Client: The target is a nuclear transport factor 2 family protein from Variovorax: MTSTSNDDLLAQVVFASTQAGEQIMRRDGTLPPLGIAFLGEAANFQVLNPLEEDGAKDLGGERLQERVHERLCAIAQQRDDVLAVSTVLYKRERGRIYVQVELPDEVLRPLAFAVARVNGVWTVSDSWMPLHHFVAAPVFAR

The starting binder is this minibinder: SRSRIARLLEEGRMSRRELRRYLVKRGAIANIRGFADAFFAFFTEEEREEFISRYEEEIAEVLEELEEEEEE

The predicted pose of the binder on its target:
Amino acid sequence: MTSTSNDDLLAQVVFASTQAGEQIMRRDGTLPPLGIAFLGEAANFQVLNPLEEDGAKDLGGERLQERVHERLCAIAQQRDDVLAVSTVLYKRERGRIYVQVELPDEVLRPLAFAVARVNGVWTVSDSWMPLHHFVAAPVFAR
Amino acid sequence: SRSRIARLLEEGRMSRRELRRYLVKRGAIANIRGFADAFFAFFTEEEREEFISRYEEEIAEVLEELEEEEEE
């Protein structure tokens, strides 16, 4: 198998998405909706954390997620080298982080990871459970 | 038809550890610097050093394993 397969891309996107979510959980004790755009080269990410914008602290989670979606759509429209995007959502009441990965021609079903403090450290589970429904709107035009 | 990783992801038949090892064997995660740079705003210098050091050790272990397989 060549190095250009979607397999390498998907593995990188899921790995990067869970690492980003875990690190932010460890730093902040919570996680806003995140968008990640995977650009041109395998390690070239653009992370969209809506709380880094002015006035965003007053927004509810649904509004923050809408803002992430708008930013991802804008990136996908403005650039021709977006290979994939992901949306990372934390649902505190369920103790889970969801990762929804999208390629230009496909949206994968979201992956649900348990997240909890293990020995005082926020930890995203090594394994996950796939969901039967999508948790974010499509980004790529069809 | 769907990629192999896409199927495994949606079946729940991989782990984060297995994804990392797959990426190391494919050479894709070897650009850990690029990953850390992209998330610089989310790391302290201590966290960044620990992150890089931890994965560099695992990469070295995988590369040694692959070299031993080639010698046989």

Where do they meet?

Consultant: The binder lies along a helical face of the target that includes Asp7, Ala11, Phe15 and Gln19. Its first two helices also reach the target's Asp126 and Trp128, while its third meets Ile24, Phe45 and Val47. All the structures and binding effects here are computed, not measured.

Client: What do R16S, Y22L and F43Q together do to binding?

Consultant: They are predicted to impair it severely, so the starting design remains the parent, the best so far. In the parent, Arg16 forms a salt bridge with the target's Glu22, Tyr22 hydrogen-bonds to its Asp8, and Phe43 rests on its Gln23. The variant has no reliable pose, and the blame cannot be divided.

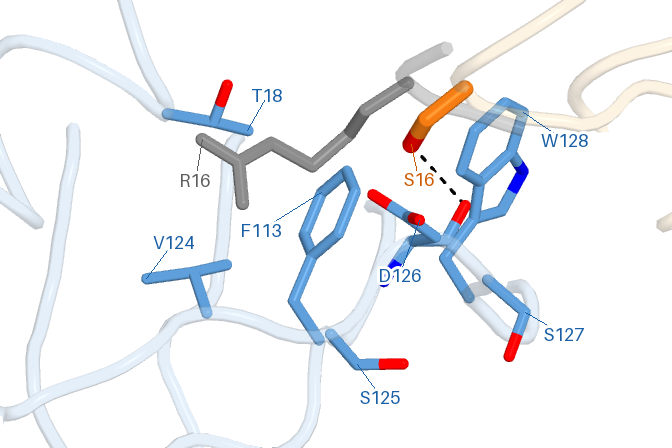
R16S near the target's Thr18, Phe113 and Asp126, with the old side chain gray, the new one orange and target residues blue. Dashes in these pictures mark polar contacts in a single prediction; some don't hold up in repeat predictions, and the text doesn't count them.

Client: Is R2K with A38L an improvement?

Consultant: No, predicted binding is about the same, and the parent stays. Lys2 keeps arginine's salt bridge to the target's Glu106, and Leu38 touches the target's Phe45 as alanine does.

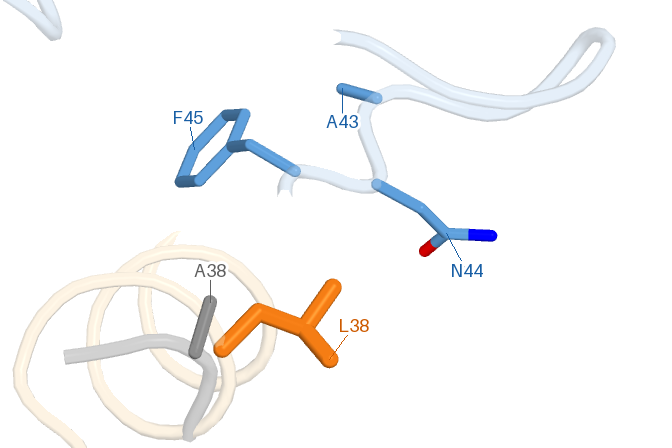
A38L beside the target's Ala43, Asn44 and Phe45.

Client: Do M14F, F35K and F42A give better affinity than the parent has?

Consultant: No, far poorer predicted affinity. Phe14 still meets the target's Trp128, but Lys35 gives up packing on the target's Ala16 and hydrogen-bonds to its Gln12. Ala42 cannot reach the target's Ile24 and Val47 as phenylalanine does. Stripping nonpolar bulk from the third helix is a likely cause.

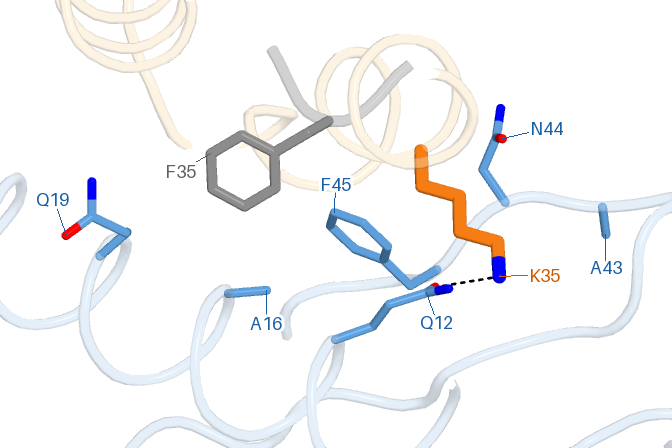
F35K among the target's Gln12, Ala16 and Phe45.

Client: Which way does affinity move with A38L and F51L?

Consultant: Upward in the prediction, and this becomes the parent. Leu38 now packs on the target's Ala20 instead of Phe45, while position 51 shifts from the target's Gln19 to Gln23. Since A38L brings no gain alongside R2K, the benefit may depend on F51L or on the pairing.

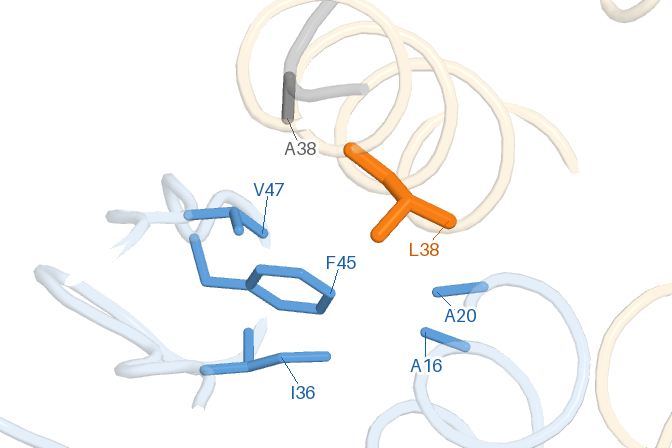
A38L with the target's Ala16, Ala20 and Phe45.

Client: Would binding suffer with S3G, A41Q and F42L?

Consultant: Yes, it is predicted to suffer. Gly3 loses serine's hydrogen bond to the target's Asp7, and Gln41 only grazes the surface. Leu42 keeps the target's Ile24 and picks up Val47, but loses Leu34 and Ile36, perhaps filling that hydrophobic patch less fully than a ring.

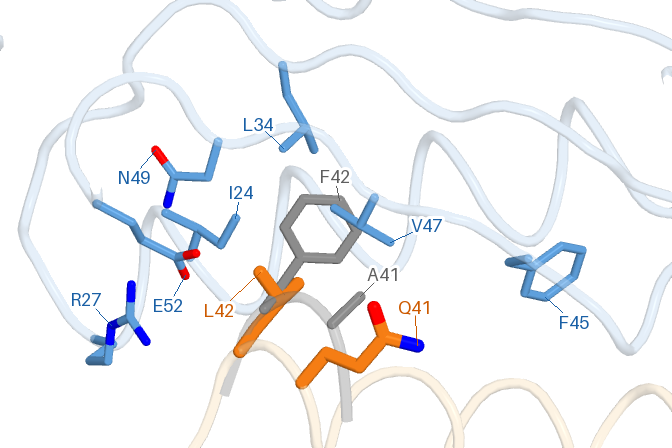
F42L and A41Q near the target's Ile24, Leu34 and Val47.

Client: Does L63E make the binder less effective?

Consultant: No, it is modelled as about equally effective, so the parent stays. Neither side chain at this fourth-helix position makes lasting contact with the target, which probably explains the tolerance.

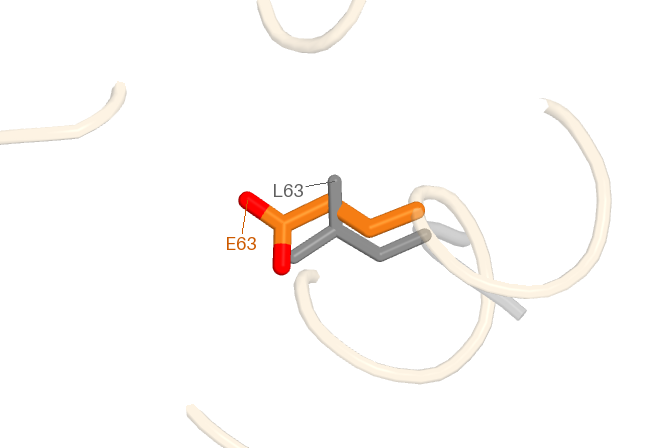
L63E, with no target residue close enough to show.

Client: What is the effect of L23H, R26H and D37G?

Consultant: They greatly weaken predicted binding. His23 loses leucine's contact with the target's Ala11, and His26, mostly uncharged, loses the salt bridge to its Asp8. Gly37 gives up packing on the target's Gln46 and Val47 and may also loosen the binder's third helix. Any of these could contribute.

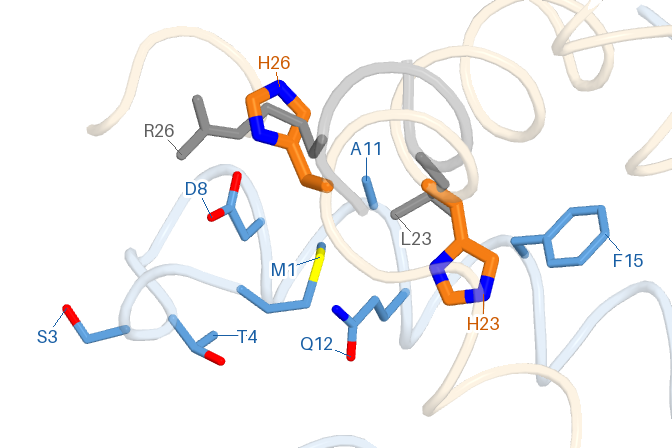
L23H and R26H facing the target's Asp8, Ala11, Gln12 and Phe15.

Client: Do A6Q, R20Q and G34L improve on the parent?

Consultant: Yes, a predicted improvement, and all three carry forward. Where alanine hardly reaches, Gln6 packs on the target's Leu10 and Leu108 and hydrogen-bonds to its Glu106. Leu34 gains packing on the target's Gln12, and Gln20 stays against its Phe15. Filling space left by small residues plausibly helps, though no mutation is isolated.

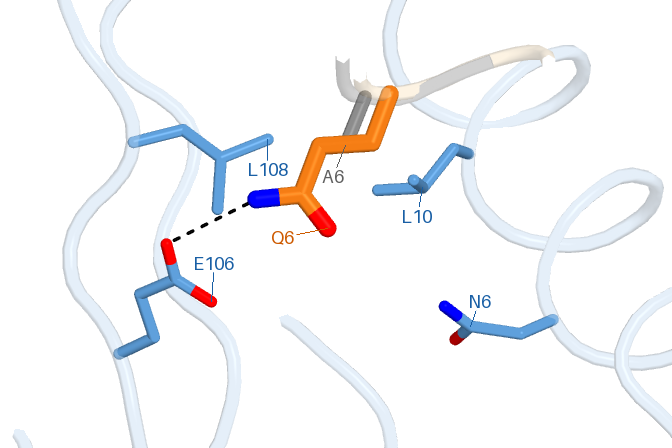
A6Q beside the target's Leu10, Glu106 and Leu108.

Client: Do L9R and A41L yield better affinity?

Consultant: No, predicted affinity is much poorer. In the parent, Leu9 lies against the target's Val14 and Trp128, and the backbone of Ala41 hydrogen-bonds to its Asn49. No dependable pose emerges for the variant. A charge forced into the nonpolar site at position 9 is my main suspect.

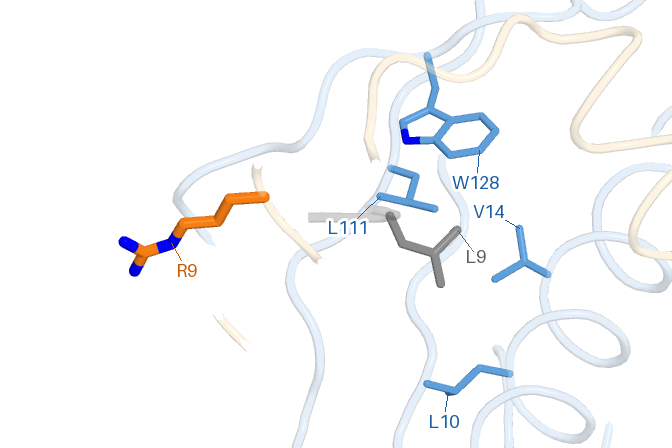
L9R, overlaid on the parent's pose, near the target's Leu10, Val14, Leu111 and Trp128.

Client: Where does affinity go with R16K?

Consultant: Downward, by prediction. Lys16 retains the salt bridge to the target's Glu22 and the backbone hydrogen bonds, but loses the hydrogen bond to its Thr18 and packing on its Val124. Charge alone seems insufficient, and arginine's broad guanidinium group probably fits this site better.

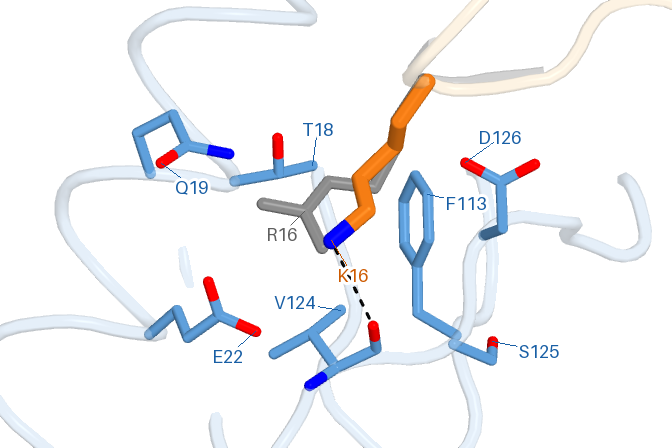
R16K among the target's Thr18, Glu22, Val124 and Asp126.

Client: Would M14K with F42V hurt binding?

Consultant: Yes, badly in the model. Lys14 still lies on the target's Trp128, though it brings a charge there. Val42 keeps the target's Ile24 but loses its Leu34, Val47 and Asn49. Every variant that shrinks Phe42 fares worse, which suggests bulk matters, although each carries other mutations.

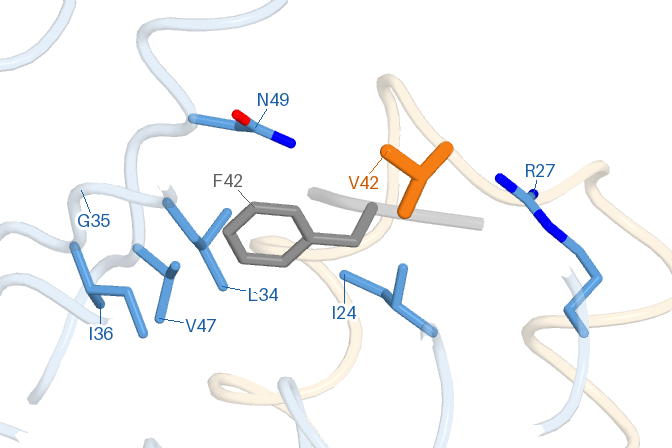
F42V near the target's Ile24, Leu34, Val47 and Asn49.

Client: Is the binder less effective with Q6H, A41L and E47K?

Consultant: Yes, it is predicted to be less effective. His6 preserves glutamine's contacts, and Leu41 trades a backbone hydrogen bond to the target's Asn49 for packing on its Val47. Lys47 loses glutamate's faint contact with the target's Arg27, possibly through repulsion between like charges.

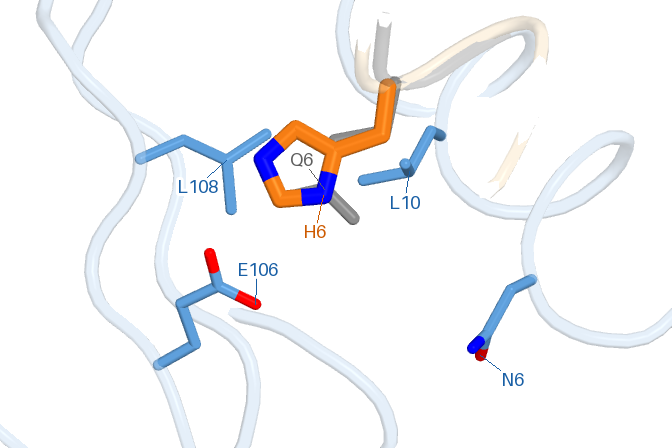
Q6H beside the target's Leu10, Glu106 and Leu108.

Client: What do Q6K and L9A do to binding?

Consultant: They sharply impair predicted binding. Lys6 forms a salt bridge with the target's Glu106 but loses its Leu10. Ala9 touches the target's Leu111 and Trp128 but no longer reaches Val14. The new ion pair apparently cannot offset the lost nonpolar packing.

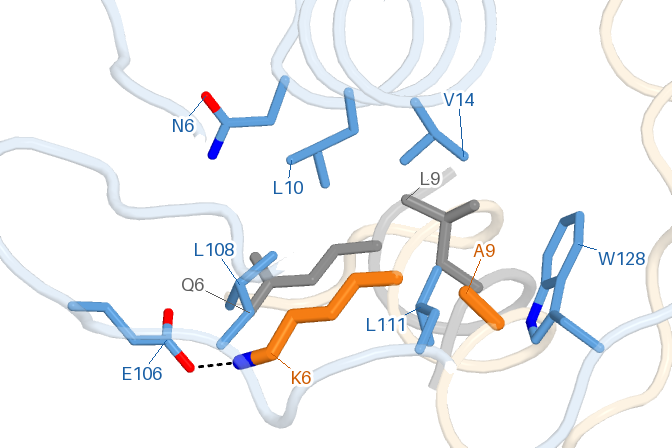
Q6K and L9A near the target's Leu10, Val14, Glu106 and Trp128.

Client: Is E57K an improvement?

Consultant: No, it is a predicted regression. Neither residue at this fourth-helix position holds a contact with the target, so the contacts do not explain the result.

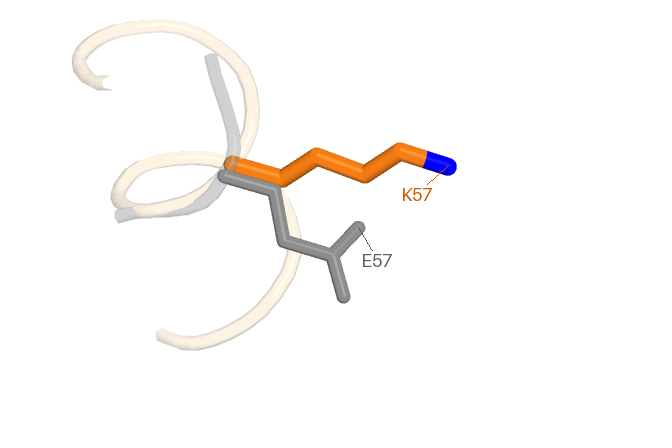
E57K, with no target residue near enough to draw.

Client: Does E47Q offer better affinity than the parent?

Consultant: No, poorer computed affinity. Both side chains only brush the target's Arg27, but glutamine lacks the negative charge. An attraction to that arginine would fit both this result and the variant containing E47K.

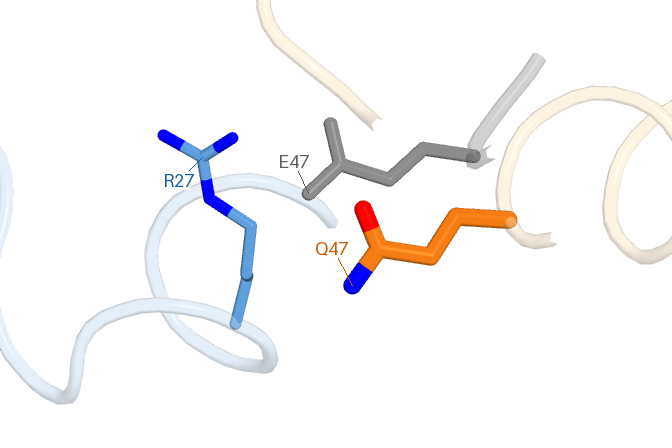
E47Q near the target's Arg27.

Client: Which direction does affinity take with F35I?

Consultant: Upward in the prediction, making this the parent. Ile35 packs on the target's Phe15, Ala16 and Gln19, just as phenylalanine does. Nearby, the binder's Phe42 gains the target's Ala20 and loses its Asn49. The smaller side chain may let the third helix settle better, though the contacts leave that uncertain.

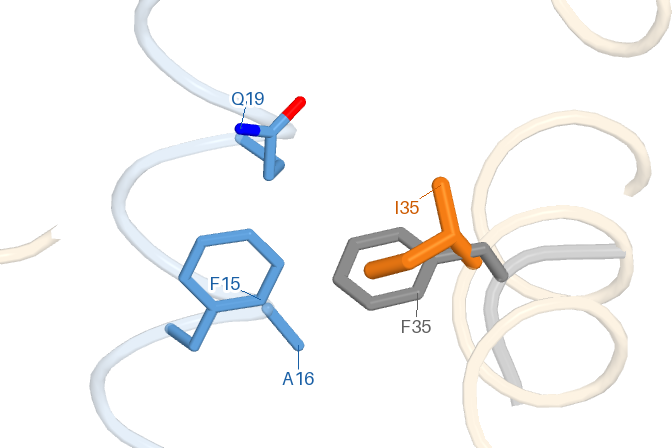
F35I against the target's Phe15, Ala16 and Gln19.

Client: Would binding suffer with L9I, D37K and A41Q?

Consultant: Yes, predicted binding suffers. Ile9 keeps leucine's contacts and adds the target's Leu10 and Leu111. However, Lys37 loses aspartate's packing on the target's Phe45, and Gln41 merely skims the target's Val47, where alanine packs. Those third-helix losses may outweigh the additions.

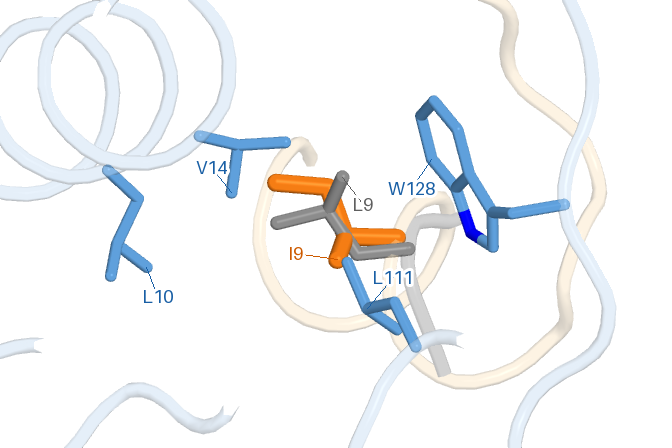
L9I among the target's Leu10, Val14, Leu111 and Trp128.

Client: Does D37K alone make the binder less effective?

Consultant: Yes, far less effective in the model. Contact with the target's Phe45 again disappears, and the binder's Leu34 and Leu19 lose the target's Gln12 and Phe15, respectively. The charge reversal may disturb how the helices sit.

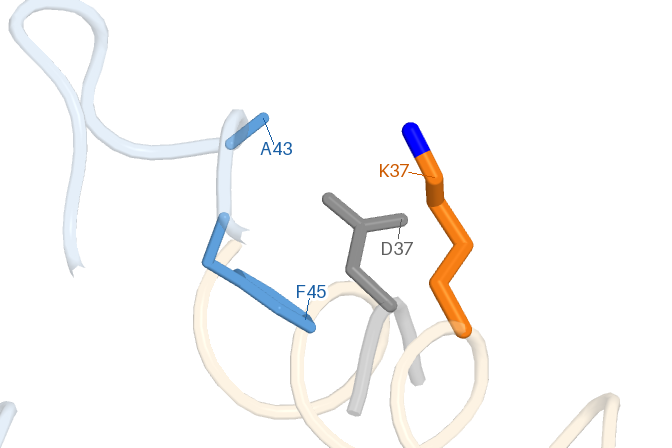
D37K beside the target's Ala43 and Phe45.

Client: What does D37K do together with Y55F?

Consultant: Predicted binding is again greatly impaired. Phe55 loses tyrosine's packing on the target's Phe15. Here Lys37 does touch the target's Phe45, so losing that contact may not be the whole explanation for lysine's poor showing.

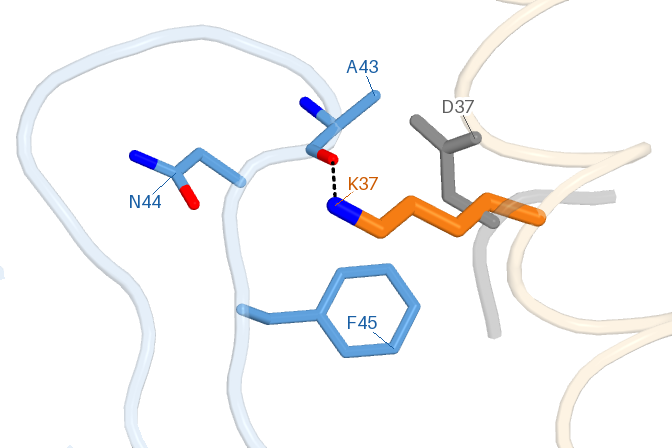
D37K near the target's Ala43, Asn44 and Phe45.

Client: Which design comes out best overall?

Consultant: The one carrying A6Q, R20Q, G34L, F35I, A38L and F51L. It has a confidently modelled interface and is predicted to bind far better than the start.

Its sequence is: SRSRIQRLLEEGRMSRRELQRYLVKRGAIANIRLIADLFFAFFTEEEREELISRYEEEIAEVLEELEEEEEE

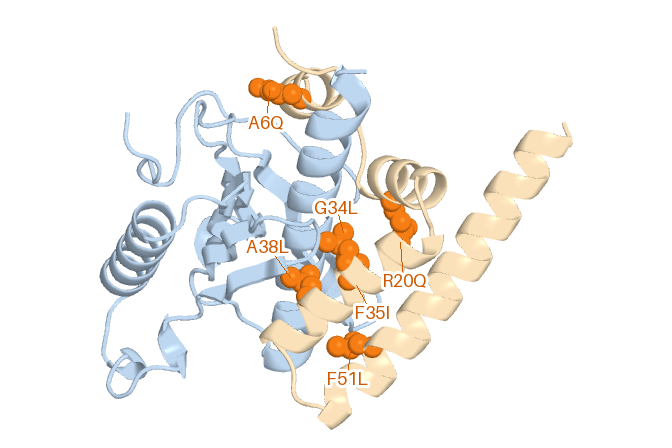
The whole final complex, with the target pale blue, the binder pale orange and side chains that differ from the start as orange spheres.

Client: So what does this target want from a binder?

Consultant: The predictions favor broad nonpolar packing held in place by specific polar groups. On the binder's third helix, that means Leu34, Ile35 and Leu38 over the target's Gln12, Phe15, Ala16, Ala20 and Phe45, with a large aromatic at 42 for the patch around the target's Ile24. Leucine at binder positions 9 and 23 covers the target's Val14, Trp128 and Ala11.

Among polar residues, they favor the binder's Arg16 by the target's Thr18 and Glu22, Glu47 by its Arg27, Gln6 by its Glu106 and Arg26 by its Asp8. The evidence is clearest for positions 16, 35, 37 and 47, where single mutations isolate the effect.

They argue against shrinking binder position 42, putting alanine or arginine at 9, removing the charge at 47, and placing lysine at 16, 37 or 57. Even away from the interface, tolerance varies: position 63 accepts glutamate, while reversing the charge at 57 lowers predicted binding.